# Side-chain swaps in a minibinder against a MobA-like protein

The target is a MobA-like NTP transferase domain-containing protein from Sulfolobaceae.

Target sequence: MKAIIMAGGKGTRLSPMKPFLEVCGKPMIQRVYDIAHKFAETVFIATVPSNPVYIEIVKTFNNVILTSGKGYEFDVIEAINRVGFPVLVFPSDTPFIPDRAIYTLLACQRDICTLFSRGKYVGISFWRKFGDDYEDVAIDYEISNVNTKEDLEKINKSCI

Starting binder: MSVVERIGRLLDRIENSEFFSEFYDKLQEADNDKEKVRKAVEELLEKYGDKEPAIKELLEVLLEVLGDPEFHEIMDNAEEIVMRAIHKLAHR

Backbone model:
Amino acid sequence: MKAIIMAGGKGTRLSPMKPFLEVCGKPMIQRVYDIAHKFAETVFIATVPSNPVYIEIVKTFNNVILTSGKGYEFDVIEAINRVGFPVLVFPSDTPFIPDRAIYTLLACQRDICTLFSRGKYVGISFWRKFGDDYEDVAIDYEISNVNTKEDLEKINKSCI
Amino acid sequence: MSVVERIGRLLDRIENSEFFSEFYDKLQEADNDKEKVRKAVEELLEKYGDKEPAIKELLEVLLEVLGDPEFHEIMDNAEEIVMRAIHKLAHR
């Protein structure tokens, strides 16, 4: 199993260094990496060379993929083309993902399976093939994306 | 029917690939900033509003979303559905 963490976003609602902002004392992208590595032997970080996080990504991680930065979904497709199938795709801004969410996603038999957390897409998906064979894998509990300063402050107040 | 589901059904009715490309580009540039989204929607309405009824309906729904307290969440979900539409067109 392989995984990709998408770290090409501009972070304009929060910080240009958003993936490296700390959640409960640990960089947010590192939390996502640790979760992804439970399910994948190789974890790639996809980023854009002009992104402010690029230097810190290449310093921190061994497996880095460069994408064009044309936009999130173009970058996802480009990264998957470089990595191959099957592959898990993660955002860099979901620091807390329960293991059961990934097990539920992996049980989906369609070509493209996407987590749908309480009526929301969270950016976590599983790809066997390109095409139009999508399934939204509904879960009834929340997976939070950290997008704003308020989100970051709220999640950091709940640390133990 | 949720607003996200309404958006998805409208996107399924649209066949204009030029619109999808510009729509995606403008949404990415706006990055869920309300004023930038408003400007983008108004520009797209002027250029594409008379091309297909589903385009006009979609853009009018987005103008409604600007006043919704869940605006950022709705727009994040809409981007996923737009990505799916672009991907399907690229692999037909």

All structures here are predicted, and every verdict on binding is computed from them rather than measured.

## Round 1: H72T/R84V

In the binder's helix 5, H72 grazes target R13, while R84 lies against target Y134 and forms a salt bridge with D136. What does H72T/R84V do?

It ranks far worse than the start, which remains the working design. The variant has no reliable predicted placement. Valine cannot form the salt bridge, a plausible cause, though the two swaps are not separated.

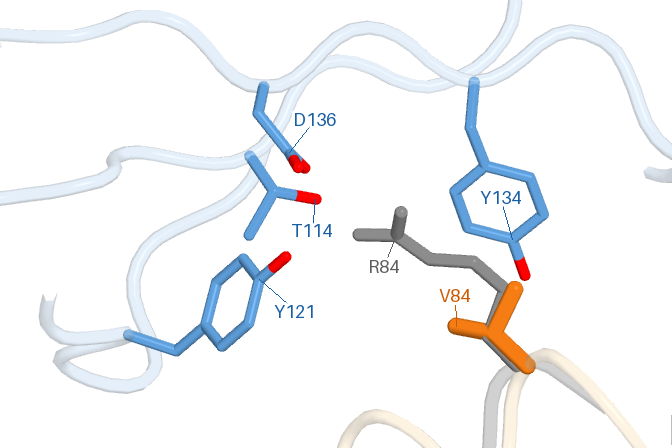
R84V laid onto the earlier pose, with the old side chain gray, the new one orange and target T114, Y121, Y134 and D136 blue. Only one of the repeated predictions is pictured each time, with dashes for its possible hydrogen bonds; the text goes by what most predictions agree on, which may be fewer bonds.

## Round 2: Y24N/M83G

Binder Y24, in helix 2, touches target E73 and F74 and hydrogen-bonds to that glutamate. Binder M83, in helix 5, meets target Y72 and E73. How does Y24N/M83G fare?

Predicted affinity rises sharply, and this becomes the working design. N24 still touches target F74, while G83 only brushes target E73 and F74. Binder S2 and V4 now reach target G119 and Y121 respectively, although binder D31 loses its hydrogen bond to target T12. Less bulk may let the binder settle better around target Y72 to F74, but neither swap can be credited alone.

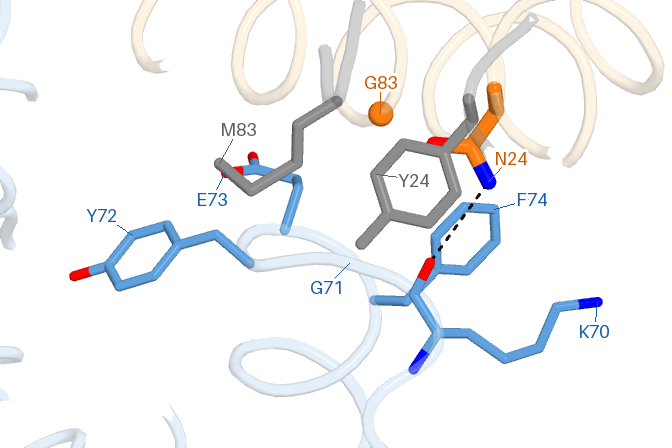
Y24N/M83G beside target K70, G71, Y72, E73 and F74.

## Round 3: E70L/E80K

Binder loop residue E70 forms a salt bridge with target K120. Binder E80, in helix 5, rests on target Y72 and Y121, near the like-charged target E73. Where does E70L/E80K rank?

It ranks far lower and is dropped. L70 has no lasting target contact, while K80 keeps both tyrosines and adds target V122 and G123. Binder S2 lets go of target G119, and binder D31 loses a salt bridge with target K10. These losses and the missing E70 bridge may outweigh any relief from charge repulsion.

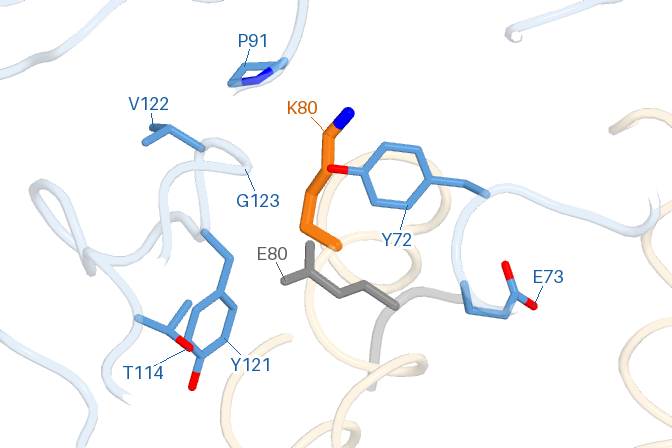
E80K among target Y72, E73, Y121, V122 and G123.

## Round 4: Q28H/H87Y

Binder Q28, in helix 2, touches target K70. Binder H87, in helix 5, nestles among target I77, W127, F130, G131 and Y134, hydrogen-bonding to Y134 and the G131 backbone. What follows from Q28H/H87Y?

The variant comes out far behind in the prediction and is set aside. H28 adds hydrogen bonds to target K10 and G69. Y87 keeps the G131 bond and reaches target I112, but loses W127 and Y134. The pocket may suit a compact histidine better than a larger ring.

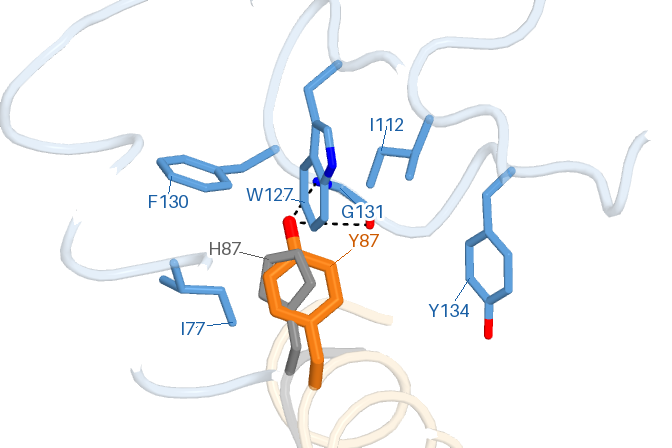
H87Y with target I77, I112, W127, F130, G131 and Y134.

## Round 5: N24Q/K88H

Binder N24 touches target F74, and binder K88, in helix 5, lies along target D132 and Y134. How does N24Q/K88H compare?

It ranks far worse, leaving the working design unchanged. No dependable binding arrangement emerges, so contacts cannot show which swap is responsible.

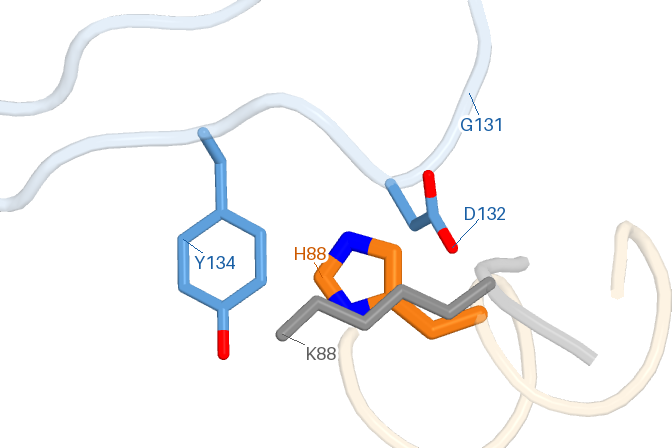
K88H near target G131, D132 and Y134.

## Round 6: N77Q

Binder N77, in helix 5, touches target Y121 and hydrogen-bonds to its backbone. What is the effect of the slightly longer side chain in N77Q?

Predicted affinity is about the same, and the working design keeps N77. Q77 preserves the backbone bond and also touches target K120, while contacts elsewhere come and go. Either amide seems able to do this job.

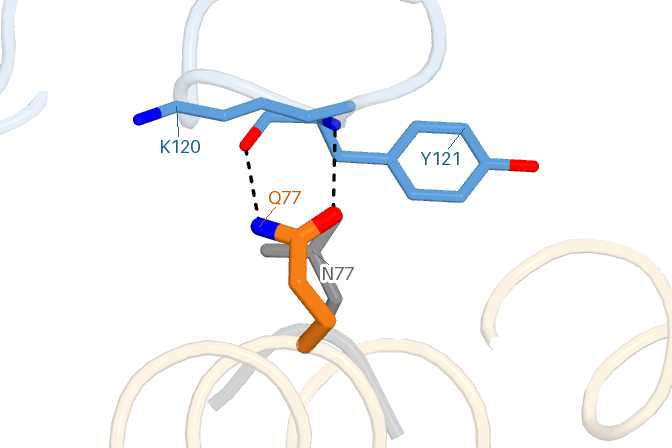
N77Q beside target K120 and Y121.

## Round 7: H87F/K88I

Binder H87 occupies its largely aromatic pocket, bonded to target G131 and Y134, and binder K88 meets target D132 and Y134. What happens when H87F/K88I makes both nonpolar?

The variant is predicted to bind more weakly and is not kept. I88 retains the lysine's partners, but F87 touches only target I77 and F130. Phenylalanine cannot make histidine's side-chain hydrogen bonds, which makes position 87 the likelier cause.

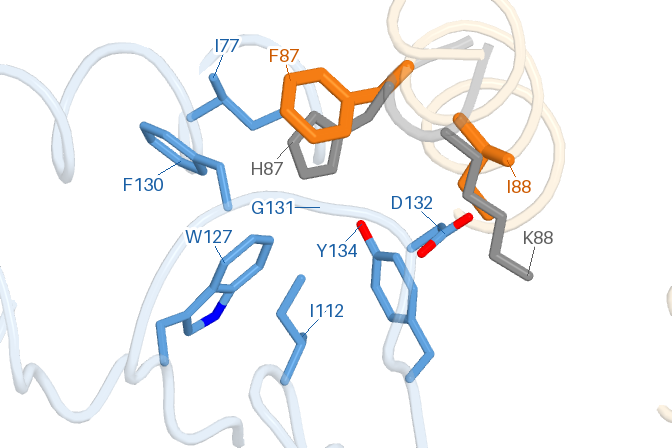
H87F/K88I with target I77, W127, F130, G131, D132 and Y134.

## Round 8: N24W/E80K

Binder N24 sits against target F74, and binder E80 against target Y72 and Y121. What comes of N24W/E80K?

The pair ranks far lower and is discarded, with no trustworthy pose to inspect. Tryptophan may restore the crowding apparently eased in round 2. E80K also featured in round 3, however, so either swap could be costly.

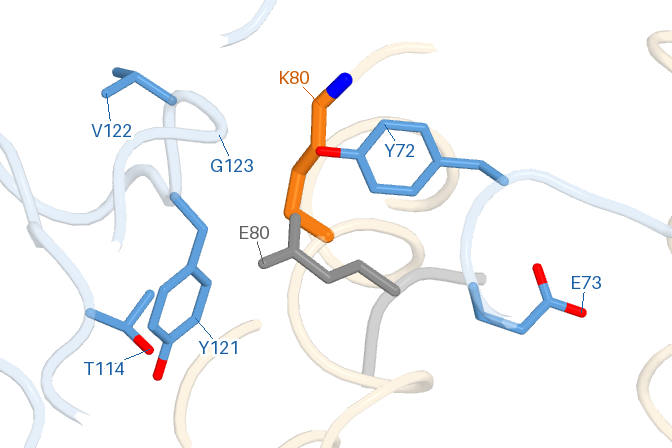
E80K near target Y72, E73, T114, Y121, V122 and G123.

## Round 9: R84P

Binder R84 now touches target Y121 and Y134 and pairs with target D136. How does R84P rank?

Predicted affinity falls steeply, so arginine stays. The variant cannot be placed with confidence. Proline removes both the positive charge and the reach toward target D136, and may also distort the helix here. As a lone swap, it shows that this position matters.

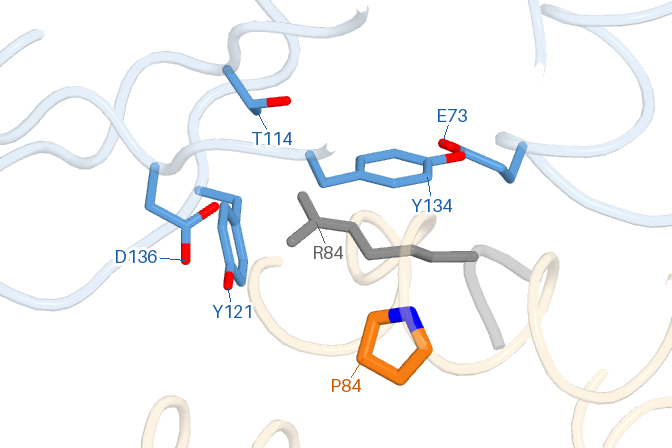
R84P laid onto the earlier pose, with target E73, T114, Y121, Y134 and D136.

## Round 10: E5D/N24D

Binder E5, in helix 1, leans on target F116, and binder N24 on target F74. What does E5D/N24D change?

It ranks far worse, and the working design stands. D5 makes no steady target contact, while D24 leaves F74 for target G71 and the backbone of target Y72 and E73. The binder shifts, and its S2 and V4 lose target G119 and Y121. Loosening this end of the binder probably costs more than the new bonds return.

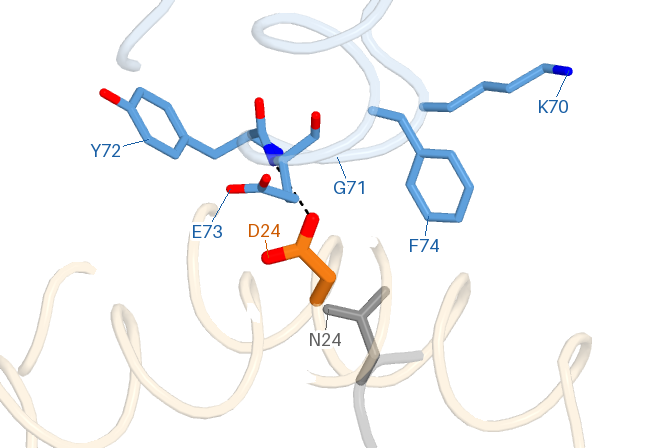
N24D beside target K70, G71, Y72, E73 and F74.

## Round 11: Q28G/N77R

Binder Q28 contacts target K70, and binder N77 bonds to the backbone of target Y121. Where does Q28G/N77R land?

It falls far behind in the prediction and is dropped. Without a reliable pose, explanations are tentative: glycine may destabilize helix 2, or arginine may be repelled by target K120.

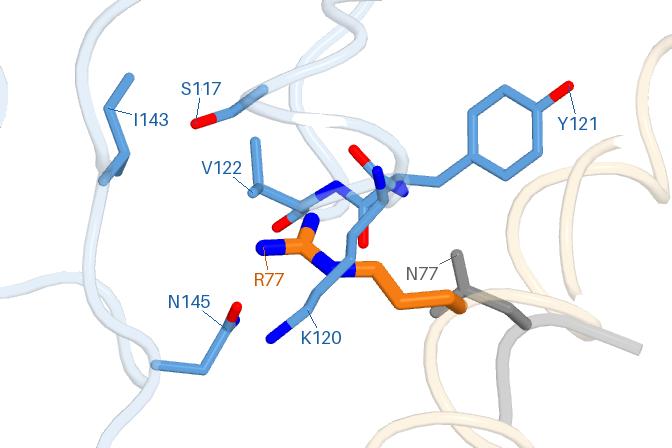
N77R laid onto the earlier pose, with target S117, K120, Y121 and V122.

## Round 12: E80M

Binder E80 lies on target Y72 and Y121, with its negative charge close to target E73. How does E80M fare?

It is predicted to bind more tightly and joins the working design. M80 touches target Y72 and G123, while binder D31 trades its salt bridge with target K10 for a hydrogen bond to T12. An uncharged side chain probably removes the repulsion and suits the tyrosine ring.

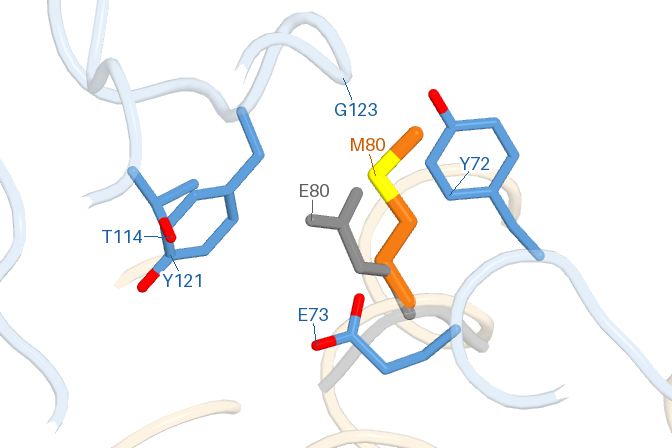
E80M among target Y72, E73, T114, Y121 and G123.

## Round 13: M80P/I81L

In helix 5, binder M80 contacts target Y72 and G123, and its neighbor I81 contacts target Y121. What results from M80P/I81L?

The variant ranks higher, and both swaps are carried forward. P80 rests on target Y72 and L81 on Y121. Binder N77 gains packing against target K120 as binder E73 loses it. Proline often strains helices, but its nonpolar ring can sit well against tyrosine. The contacts do not clearly explain the gain or show which swap supplies it.

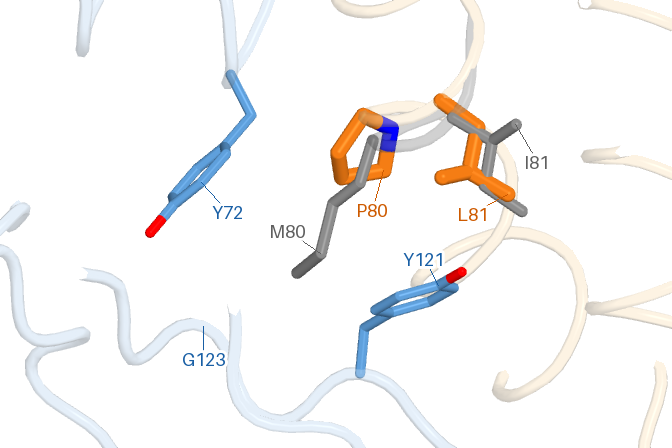
M80P/I81L beside target Y72, Y121 and G123.

## Round 14: R84H/H91R

Binder R84 now touches target E73 and Y134, hydrogen-bonds to T114 and pairs with D136. Binder H91, at the end of helix 5, touches target G131. How does R84H/H91R compare?

It ranks far lower and is not adopted. No convincing pose is predicted. Histidine is shorter than arginine and mostly neutral, so a lost salt bridge is again plausible, though H91R may contribute.

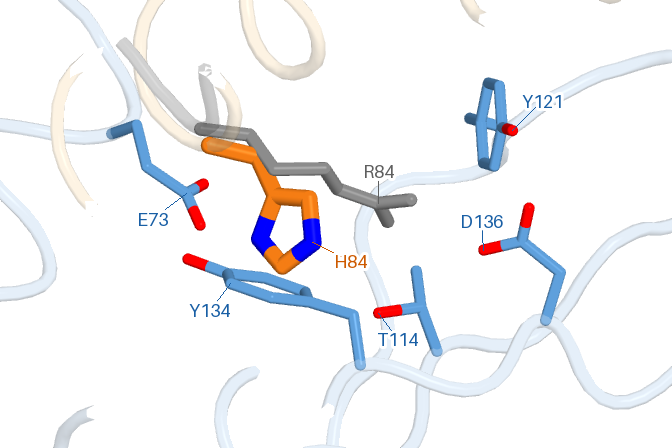
R84H laid onto the earlier pose, with target E73, T114, Y121, Y134 and D136.

## Round 15: G67P/H91Q

Binder G67, in helix 4, has no persistent target contact, while binder H91 meets target G131. What does G67P/H91Q do?

Predicted affinity falls greatly, so the working design is retained. The binder takes a different pose, in which Q91 touches target F130 and bonds to the G131 backbone. P67 has no steady target contact either, but it may reshape helix 4 and disturb the interface indirectly.

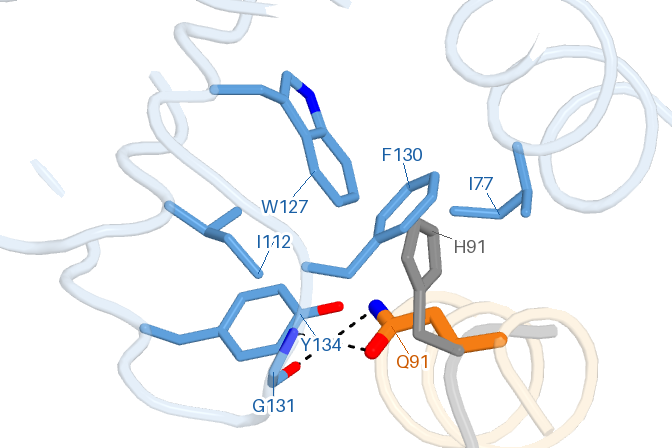
H91Q with the old binder laid onto the new pose, near target W127, F130, G131 and Y134.

## The final design and what the target favors

The best design overall comes from round 13. It carries Y24N/E80P/I81L/M83G, ranks far better than the start and has a confidently predicted interface.

Final sequence: MSVVERIGRLLDRIENSEFFSEFNDKLQEADNDKEKVRKAVEELLEKYGDKEPAIKELLEVLLEVLGDPEFHEIMDNAEPLVGRAIHKLAHR

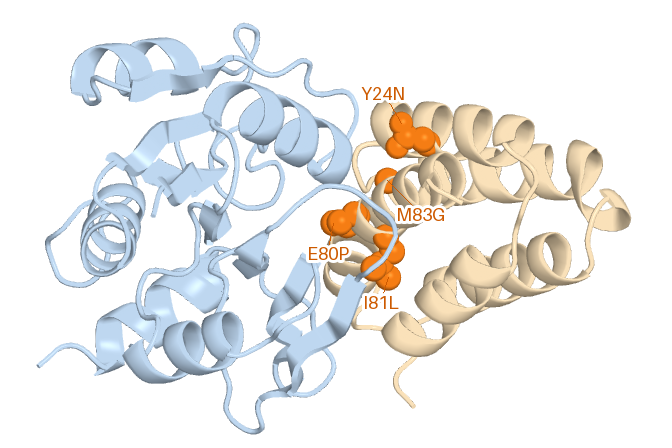
The final complex, with the target pale blue, the binder pale orange and side chains that differ from the start as orange spheres.

The predictions favor an interface carried by binder helix 5. They prefer arginine at 84, pairing with target D136, and histidine at 87, combining aromatic packing with hydrogen bonds to target G131 and Y134. At binder position 77, either asparagine or glutamine reaches the backbone of target Y121. Binder E73 and D76 form salt bridges with target K120 and R13, though neither is varied.

Facing target Y72 to F74, the favored binder residues are uncharged: asparagine at 24 together with glycine at 83, and methionine at 80 or, better still, proline at 80 with leucine at 81.

The predictions argue against replacing binder R84, enlarging the ring at 87, placing a charge at 80, or making 24 larger or acidic. Variants with proline at 67, arginine at 77 or swaps at 5, 28, 70, 72, 88 or 91 also rank lower. Most of these warnings rest on paired swaps, so the cost of each alone remains uncertain.